The binder covers a patch of a bacterial monooxygenase made up of a helical stretch, a loop rich in proline and arginine, and the strand that follows. Charged side chains, exposed backbone and hydrophobic spots lie close together here.

Target sequence: MTRRVRVLVWHADLGAPEELLETYHQVSRKMAGTAGLLGNELLRSTTEPGTYVLISEWESLAAFRAWDVSDGHLVTVPLRRFRDPRRPGRPFDICEVDAAY

Starting binder, an 82-residue minibinder: SALVAEAKALGRKPELSRRERRRLKRLLRELRREAARAAAAGEMTAEDRRDLEDLRYIYDWWFPDDPGYEEWRRFLRELYAQ

Structure prediction before any mutation:
């Protein structure tokens, strides 16, 4: 059974929340139509000020991996500077949907 | 491997000295070459592939503009195509 995948990437606004949001919109418009991408959202933490989570959902781990190593992944470069500096080297998690209601 | 563990430990520190950055980059380049040899020999395990992905993200974090990083991405594309 092929499981859907959710990818969580922690971001920090670095004092520029409007810039982060604008960048997210620009990147997300370029992501439209990506094979296997089911959607994405930008979440603002209510408990850690200045912290955001970009969550995307993919049809499968294989679909995410194919995109992640493709040239299509380069459209996300403008978001790179906003990755949470408190999580060096691993500002993300890649999760299979193990159960849902 | 001990080299993988060292690279992960360095790559996940909040800050790296100039010497540590040079060491990490050298480790990452060496580990890609070792992985390429293992893949050519048919010796890549699923754990090796997961380690390569972790190390690729560490490379992206510390040295995103390094030419060696593009070689990493190309290598992974070829590996996933198999």
């Amino acid at each position: 059974m092929t499981r859907r995948v959710r990818v969580l990437v922690w971001h920090a606004d670095l004092g520029a929340p409007e810039e982060l949001l604008e960048t997210y919109h620009q990147v997300s418009r370029k992501m439209a139509g990506t094979a296997g991408l089911l959607g994405n959202e930008l979440l603002r933490s209510t408990t850690e000020p200045g912290t955001y989570v970009l969550i995307s959902e993919w049809e499968s781990l294989a679909a995410f991996r194919a995109w992640d190593v493709s040239d299509g992944h380069l459209v996300t470069v403008p978001l790179r500077r906003f990755r949470d500096p408190r999580r060096p080297g691993r500002p993300f998690d890649i999760c299979e949907v193990d159960a849902a209601y | 491997s001990a080299l993988v563990a060292e690279a992960k430990a360095l790559g996940r520190k909040p800050e790296l000295s100039r010497r540590e950055r040079r060491r990490l980059k050298r480790l990452l380049r060496e580990l890609r070459r070792e992985a390429a040899r293992a893949a050519a020999a048919g010796e890549m395990t699923a754990e090796d592939r997961r380690d390569l992905e972790d190390l690729r993200y560490i490379y992206d974090w510390w040295f995103p503009d390094d030419p060696g990083y593009e070689e990493w991405r190309r290598f992974l594309r070829e590996l996933y195509a198999q």

Every structure and change in binding below comes from computation, with nothing measured. Each design makes substitutions in the reference, the best binder so far, and is compared with it.

## Arg56Glu

The binder's Arg56, in helix 3, lies against the target's Asp68, forming a salt bridge and a hydrogen bond to its backbone. The sequence containing Arg56Glu is predicted to bind more loosely. No reliable pose emerges, but placing one carboxylate beside another probably causes repulsion.

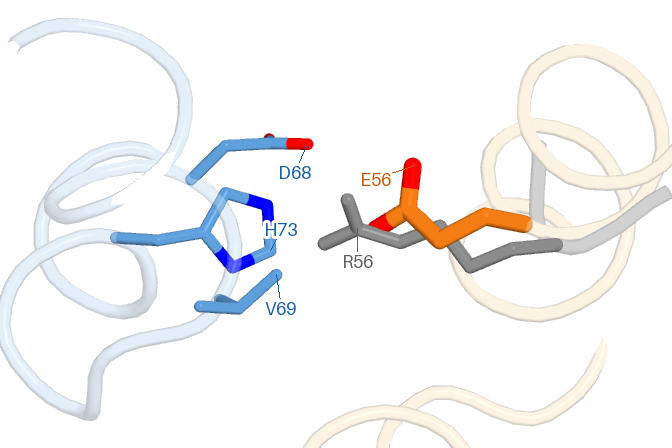
Arg56Glu near the target's Asp68, Val69 and His73, with the old side chain gray, the new one orange and target residues blue. Only one of the repeated predictions is pictured each time, with dashes for its possible hydrogen bonds; the discussion ignores those that don't recur across predictions.

## Tyr57Phe + Trp62Tyr

In helix 3, Tyr57 hydrogen-bonds to the target's Asp68 and nestles against Asp68, Phe92 and Ile94, while the binder's Trp62 has no steady contact. I'd call this pair a predicted loser for binding. The pose is uncertain. Phenylalanine lacks the hydrogen-bonding hydroxyl, though either substitution could be responsible.

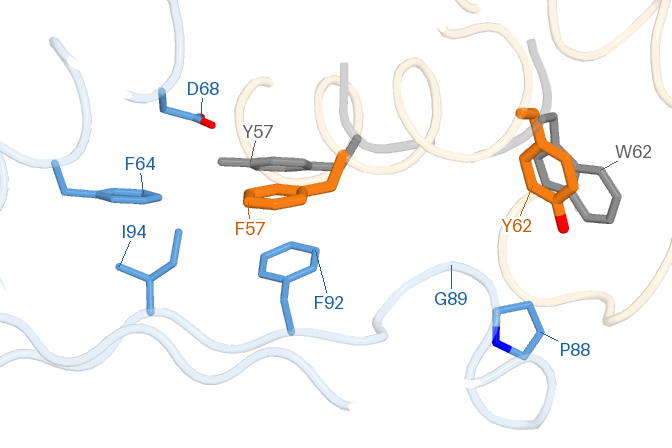
Tyr57Phe + Trp62Tyr with the target's Phe64, Asp68, Phe92 and Ile94.

## Leu76Tyr

Leu76, in helix 4, rests on the target's Val69. In terms of predicted binding, Leu76Tyr is a step backward. The binder has no dependable placement; perhaps a large ring fits this hydrophobic spot poorly.

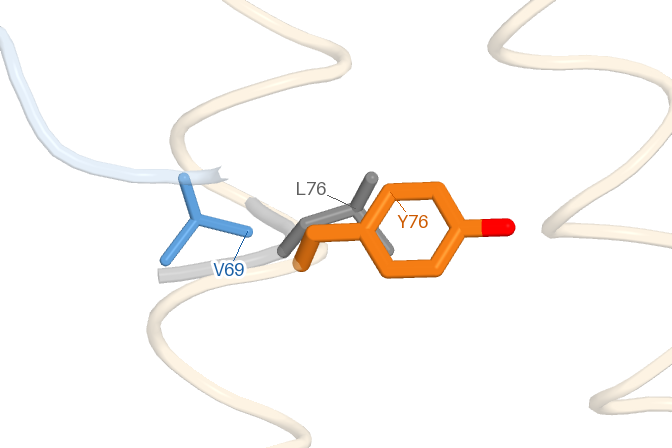
Leu76Tyr beside the target's Val69.

## Arg56Tyr

This substitution again replaces the arginine paired with the target's Asp68. Arg56Tyr appears to improve modelled binding and becomes the reference. Tyrosine gives up the salt bridge but keeps the hydrogen bond to Asp68's backbone. A positive charge is apparently optional here, although the contacts don't explain the gain.

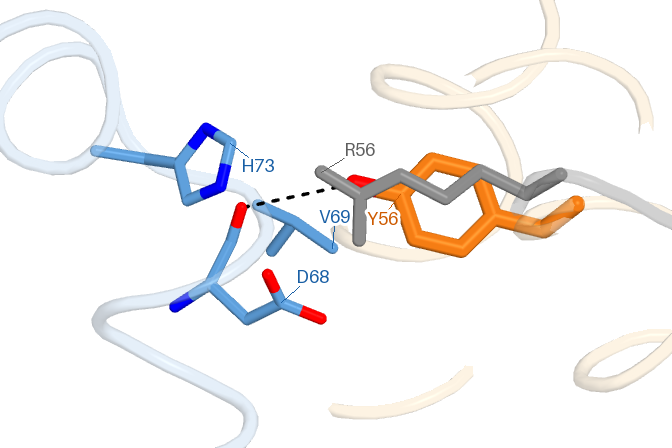
Arg56Tyr near the target's Asp68, Val69 and His73.

## Ala5Glu

Ala5, in helix 1, makes no lasting contact with the target. With Ala5Glu, predicted binding is about as tight as before. The glutamate also stays clear of the interface, and the reference stands.

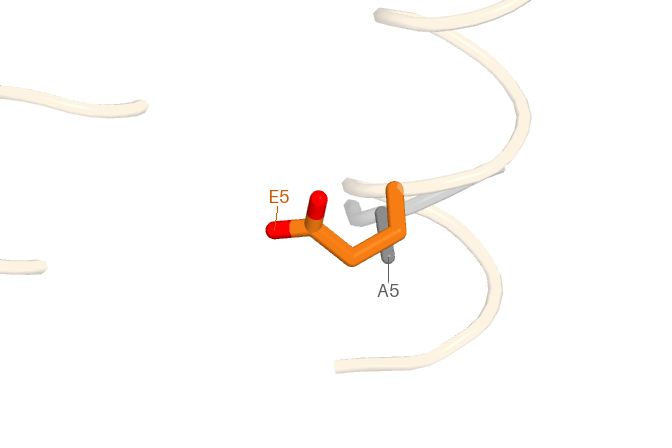
Ala5Glu, with no target residue close enough to draw.

## Glu53Tyr + Arg73Tyr

Glu53, in helix 3, forms a salt bridge with the target's Arg65. Arg73, in helix 4, leans on the target's Val69 and hydrogen-bonds to the backbone of Asp68, Val69 and Ser70. I'd call the pair a heavy loser in predicted binding. No convincing pose remains. Tyrosine can reproduce neither glutamate's charge nor arginine's spread of hydrogen-bond donors, so both losses may contribute.

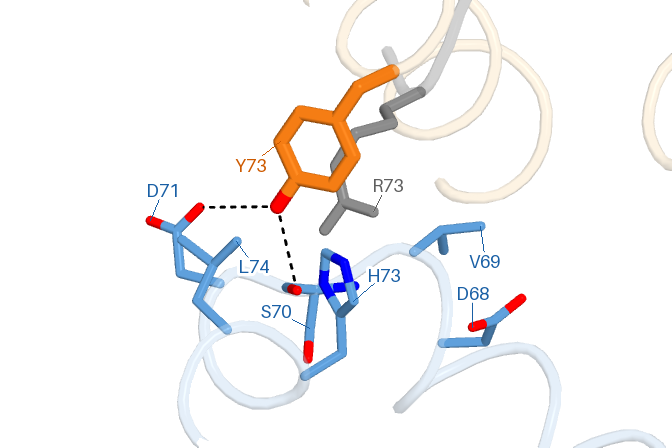
Arg73Tyr with the target's Asp68, Val69, Ser70 and Asp71.

## Tyr57Thr + Leu76Phe

Tyr57 sits against the target's Asp68, Phe92 and Ile94, and Leu76 against its Val69. For computed binding, this pair is a large step backward. The arrangement cannot be trusted. Threonine is probably too short to stand in for tyrosine, and phenylalanine may crowd position 76.

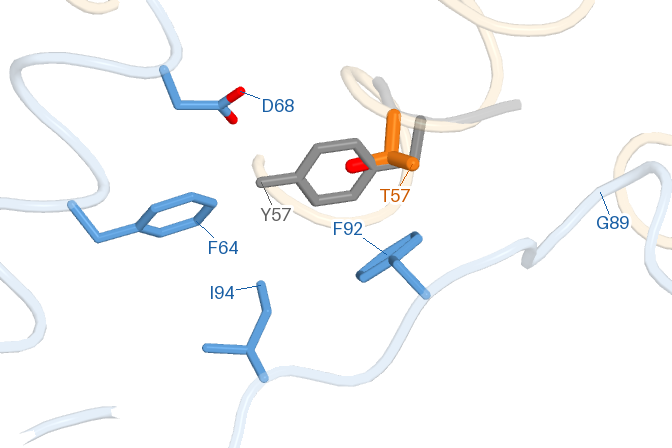
Tyr57Thr with the target's Asp68, Phe92 and Ile94.

## Arg12Glu + Arg73Gly

Arg12, in helix 1, lies near a like charge, the target's Arg90, while Arg73 grips the target's backbone around Val69. The pair appears to impair modelled binding severely, leaving no credible pose. Glycine removes that grip and may loosen the helix, which could mask any benefit from reversing the charge at position 12.

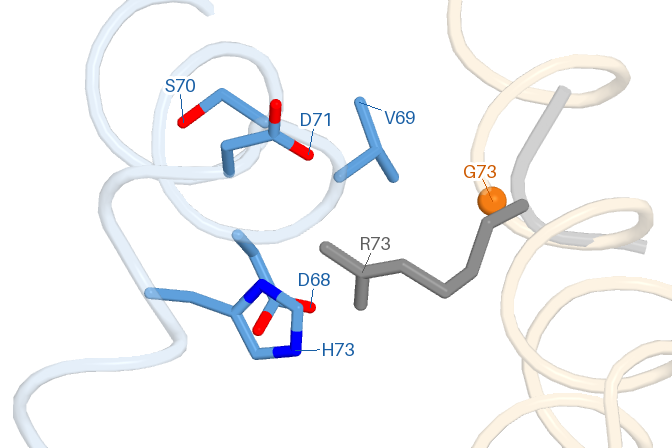
Arg73Gly with the target's Asp68, Val69 and Ser70.

## Arg12Gln

Here Arg12, next to the target's Arg90, changes alone. The sequence containing Arg12Gln is expected to bind more loosely. Glutamine only grazes the target's Pro88. Removing the like charge is seemingly not enough, and the contacts leave the decline unexplained.

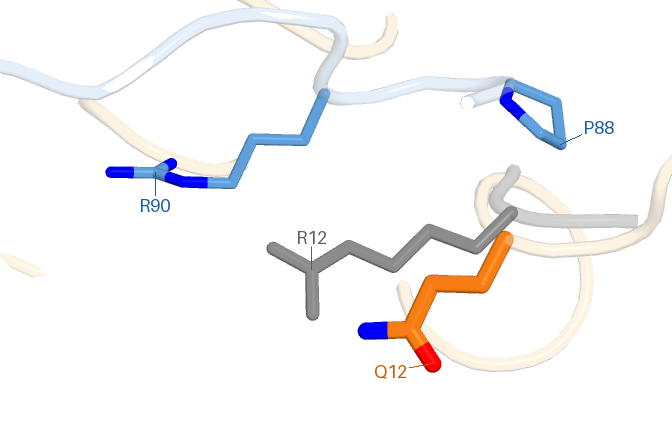
Arg12Gln near the target's Pro88 and Arg90.

## Tyr57Leu + Pro64Ala

Tyr57 supplies its ring and hydroxyl to the target's Asp68 region, and Pro64, in the loop after helix 3, touches the target's Arg80. I'd call the combination a major predicted loser. Its pose is unresolved. Leucine cannot make the hydrogen bond and alanine may relax the loop, but their effects cannot be separated.

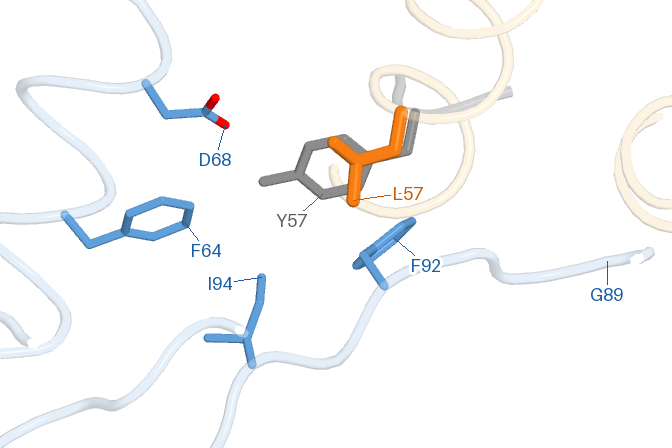
Tyr57Leu with the target's Asp68, Phe92 and Ile94.

## Asp60Pro

In the reference, Asp60 of helix 3 forms a salt bridge with the target's Arg83. In predicted binding, Asp60Pro is a long step backward, with no reliable placement. Proline removes the charge and probably distorts a helix that carries much of the interface.

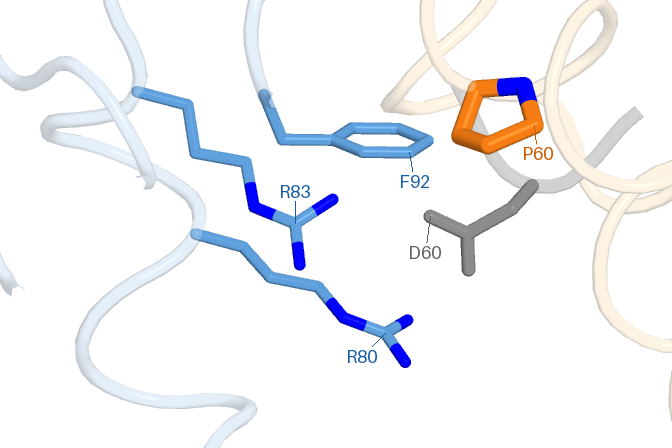
Asp60Pro near the target's Arg80, Arg83 and Phe92.

## Arg12Tyr

Arg12 still faces the positive charge of the target's Arg90. Arg12Tyr appears to strengthen computed binding and is carried forward. The ring settles on the target's Gly89, where the lack of a side chain leaves the backbone accessible. Since glutamine also removed the charge, this added packing is the likelier source of the gain.

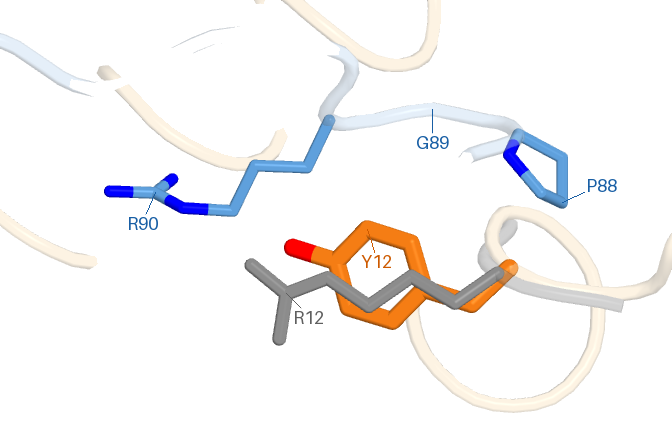
Arg12Tyr with the target's Pro88, Gly89 and Arg90.

## Asp60Glu + Trp72Phe

Asp60 pairs with the target's Arg83, while Trp72, in helix 4, has no steady contact. The sequence containing both substitutions is predicted to bind more tightly and becomes the reference. Glu60 now pairs with the target's Arg80, and Phe72 stays off the interface. The binder's Arg77 gains a salt bridge to the target's Asp71, while Arg73 loses its hydrogen bond to Asp68's backbone. Glutamate's longer reach may help, but so might internal repacking around Phe72.

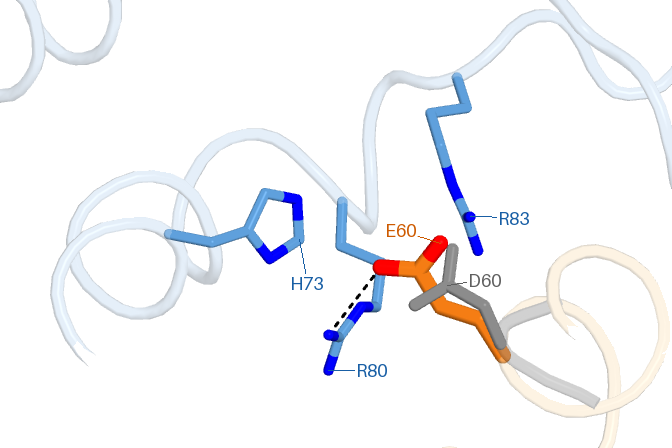
Asp60Glu with the target's His73, Arg80 and Arg83.

## Lys13Ile

Lys13, in the loop after helix 1, just brushes the target's Pro88. I'd call Lys13Ile neutral for predicted binding. Isoleucine makes the same glancing contact, probably too little to matter, and is not kept.

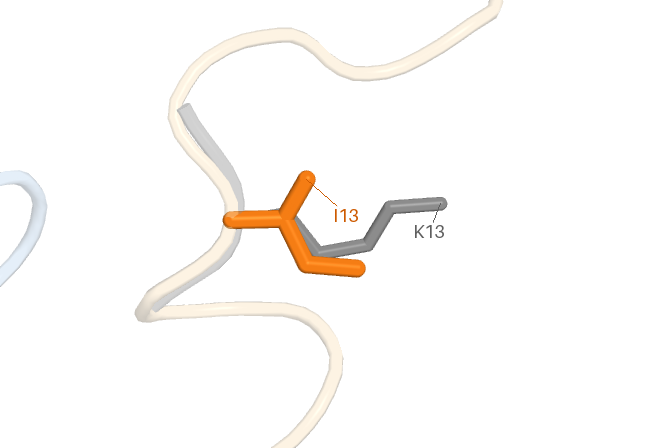
Lys13Ile, with no target residue near enough to show.

## Ala5Glu + Glu43Gln

Neither Ala5 nor the loop residue Glu43 engages the target. In modelled binding, the pair is neither a gain nor a loss. Both replacements remain outside the interface, so the reference is unchanged.

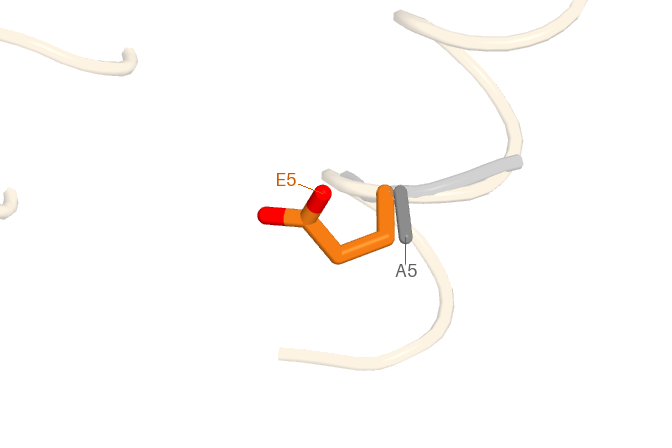
Ala5Glu, with no target residue in drawing range.

## Tyr12Trp + Trp61Tyr

Tyr12 rests on the target's Gly89, and Trp61, in helix 3, spreads across its Arg83, Pro85, Pro88, Gly89 and Pro91. The pair appears to impair predicted binding greatly. The pose shifts, with Trp12 reaching from the target's Gly89 to Phe92 but Tyr61 keeping only Pro85. The binder's Pro14 picks up the target's Arg86 and Tyr56 engages Asp68, yet Tyr57 loses Asp68 and Arg77 loses Asp71. Tryptophan's broad face at position 61 plausibly seats the loop, though neither change is tested alone.

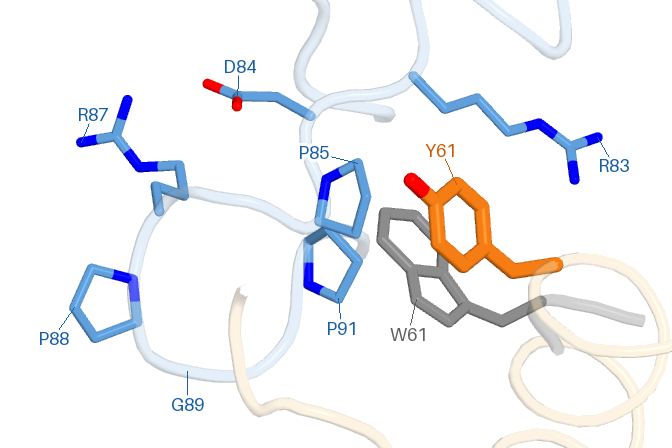
Trp61Tyr with the target's Arg83, Pro85, Pro88, Gly89 and Pro91.

## Arg50Gln

Arg50, in helix 3, has no consistent target partner. The sequence containing Arg50Gln is expected to bind about as tightly as the reference. Glutamine finds no partner either and is not adopted.

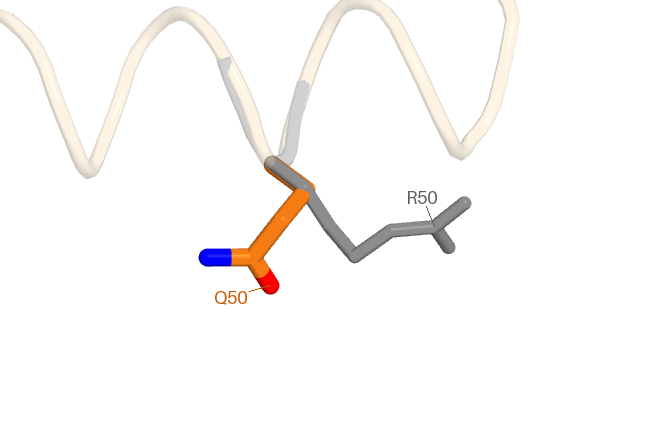
Arg50Gln, with no target residue close enough to appear.

## Leu76Tyr + Tyr80Ile

In helix 4, Leu76 and Tyr80 both touch the target's Val69, and Tyr80 also meets its Arg65. I'd call this pair a big loser in computed binding. The replacements keep those partners, but the binder's Pro64 leaves the target's Arg80, and Arg77 loses its salt bridge to Asp71. Altered bulk may reseat the helix, consistent with Leu76Tyr's earlier predicted loss.

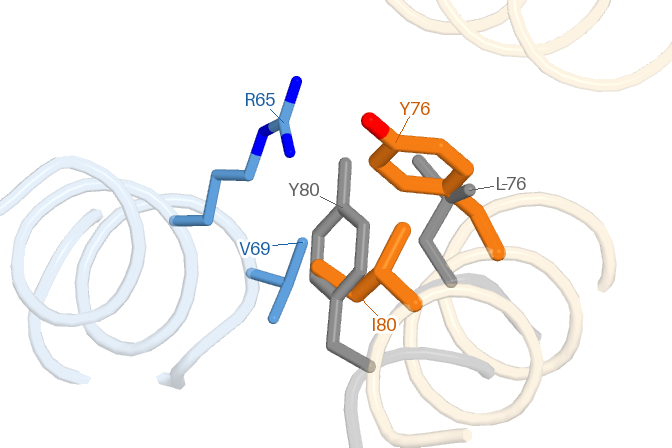
Leu76Tyr + Tyr80Ile with the target's Arg65 and Val69.

## What this target wants

The best design carries Arg12Tyr + Arg56Tyr + Asp60Glu + Trp72Phe. It is predicted to bind far better than the start, with a confidently modelled interface.

Final binder: SALVAEAKALGYKPELSRRERRRLKRLLRELRREAARAAAAGEMTAEDRRDLEDLYYIYEWWFPDDPGYEEFRRFLRELYAQ

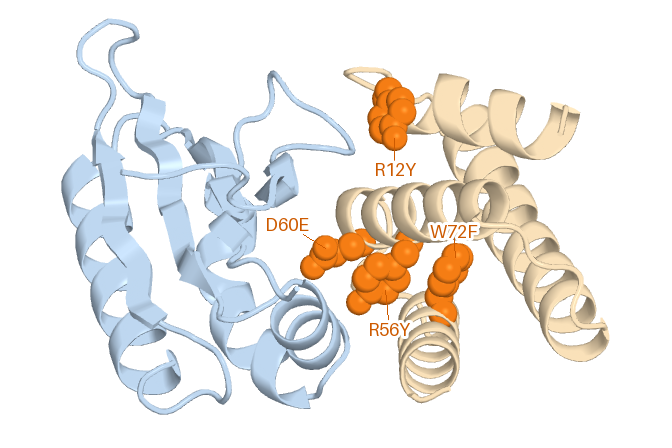
The final complex, with the target pale blue, the binder pale orange and side chains that differ from the start as orange spheres.

The predictions favor aromatic side chains along the target's loop and strand: Tyr12 on Gly89, Trp61 across the prolines, and Tyr57 on Phe92 with a hydrogen bond to Asp68. Around the target's Val69 they favor Tyr56, which now packs there, together with Leu76 and Tyr80.

Complementary charges complete the interface. The binder's Glu53, Asp54 and Glu60 meet the target's Arg65, Arg90 and Arg80, respectively, with Pro64 also touching Arg80. Its Arg73 and Arg77 hydrogen-bond to the target's backbone around Val69 and pair with Asp71.

The predictions argue against an acid at binder position 56, glutamine at 12, proline at 60 and a large ring at 76. Replacing Tyr57, Trp61 or Arg73 also looks risky, though that evidence comes from paired substitutions. The changes tried at the peripheral positions 5, 13, 43 and 50 make little predicted difference.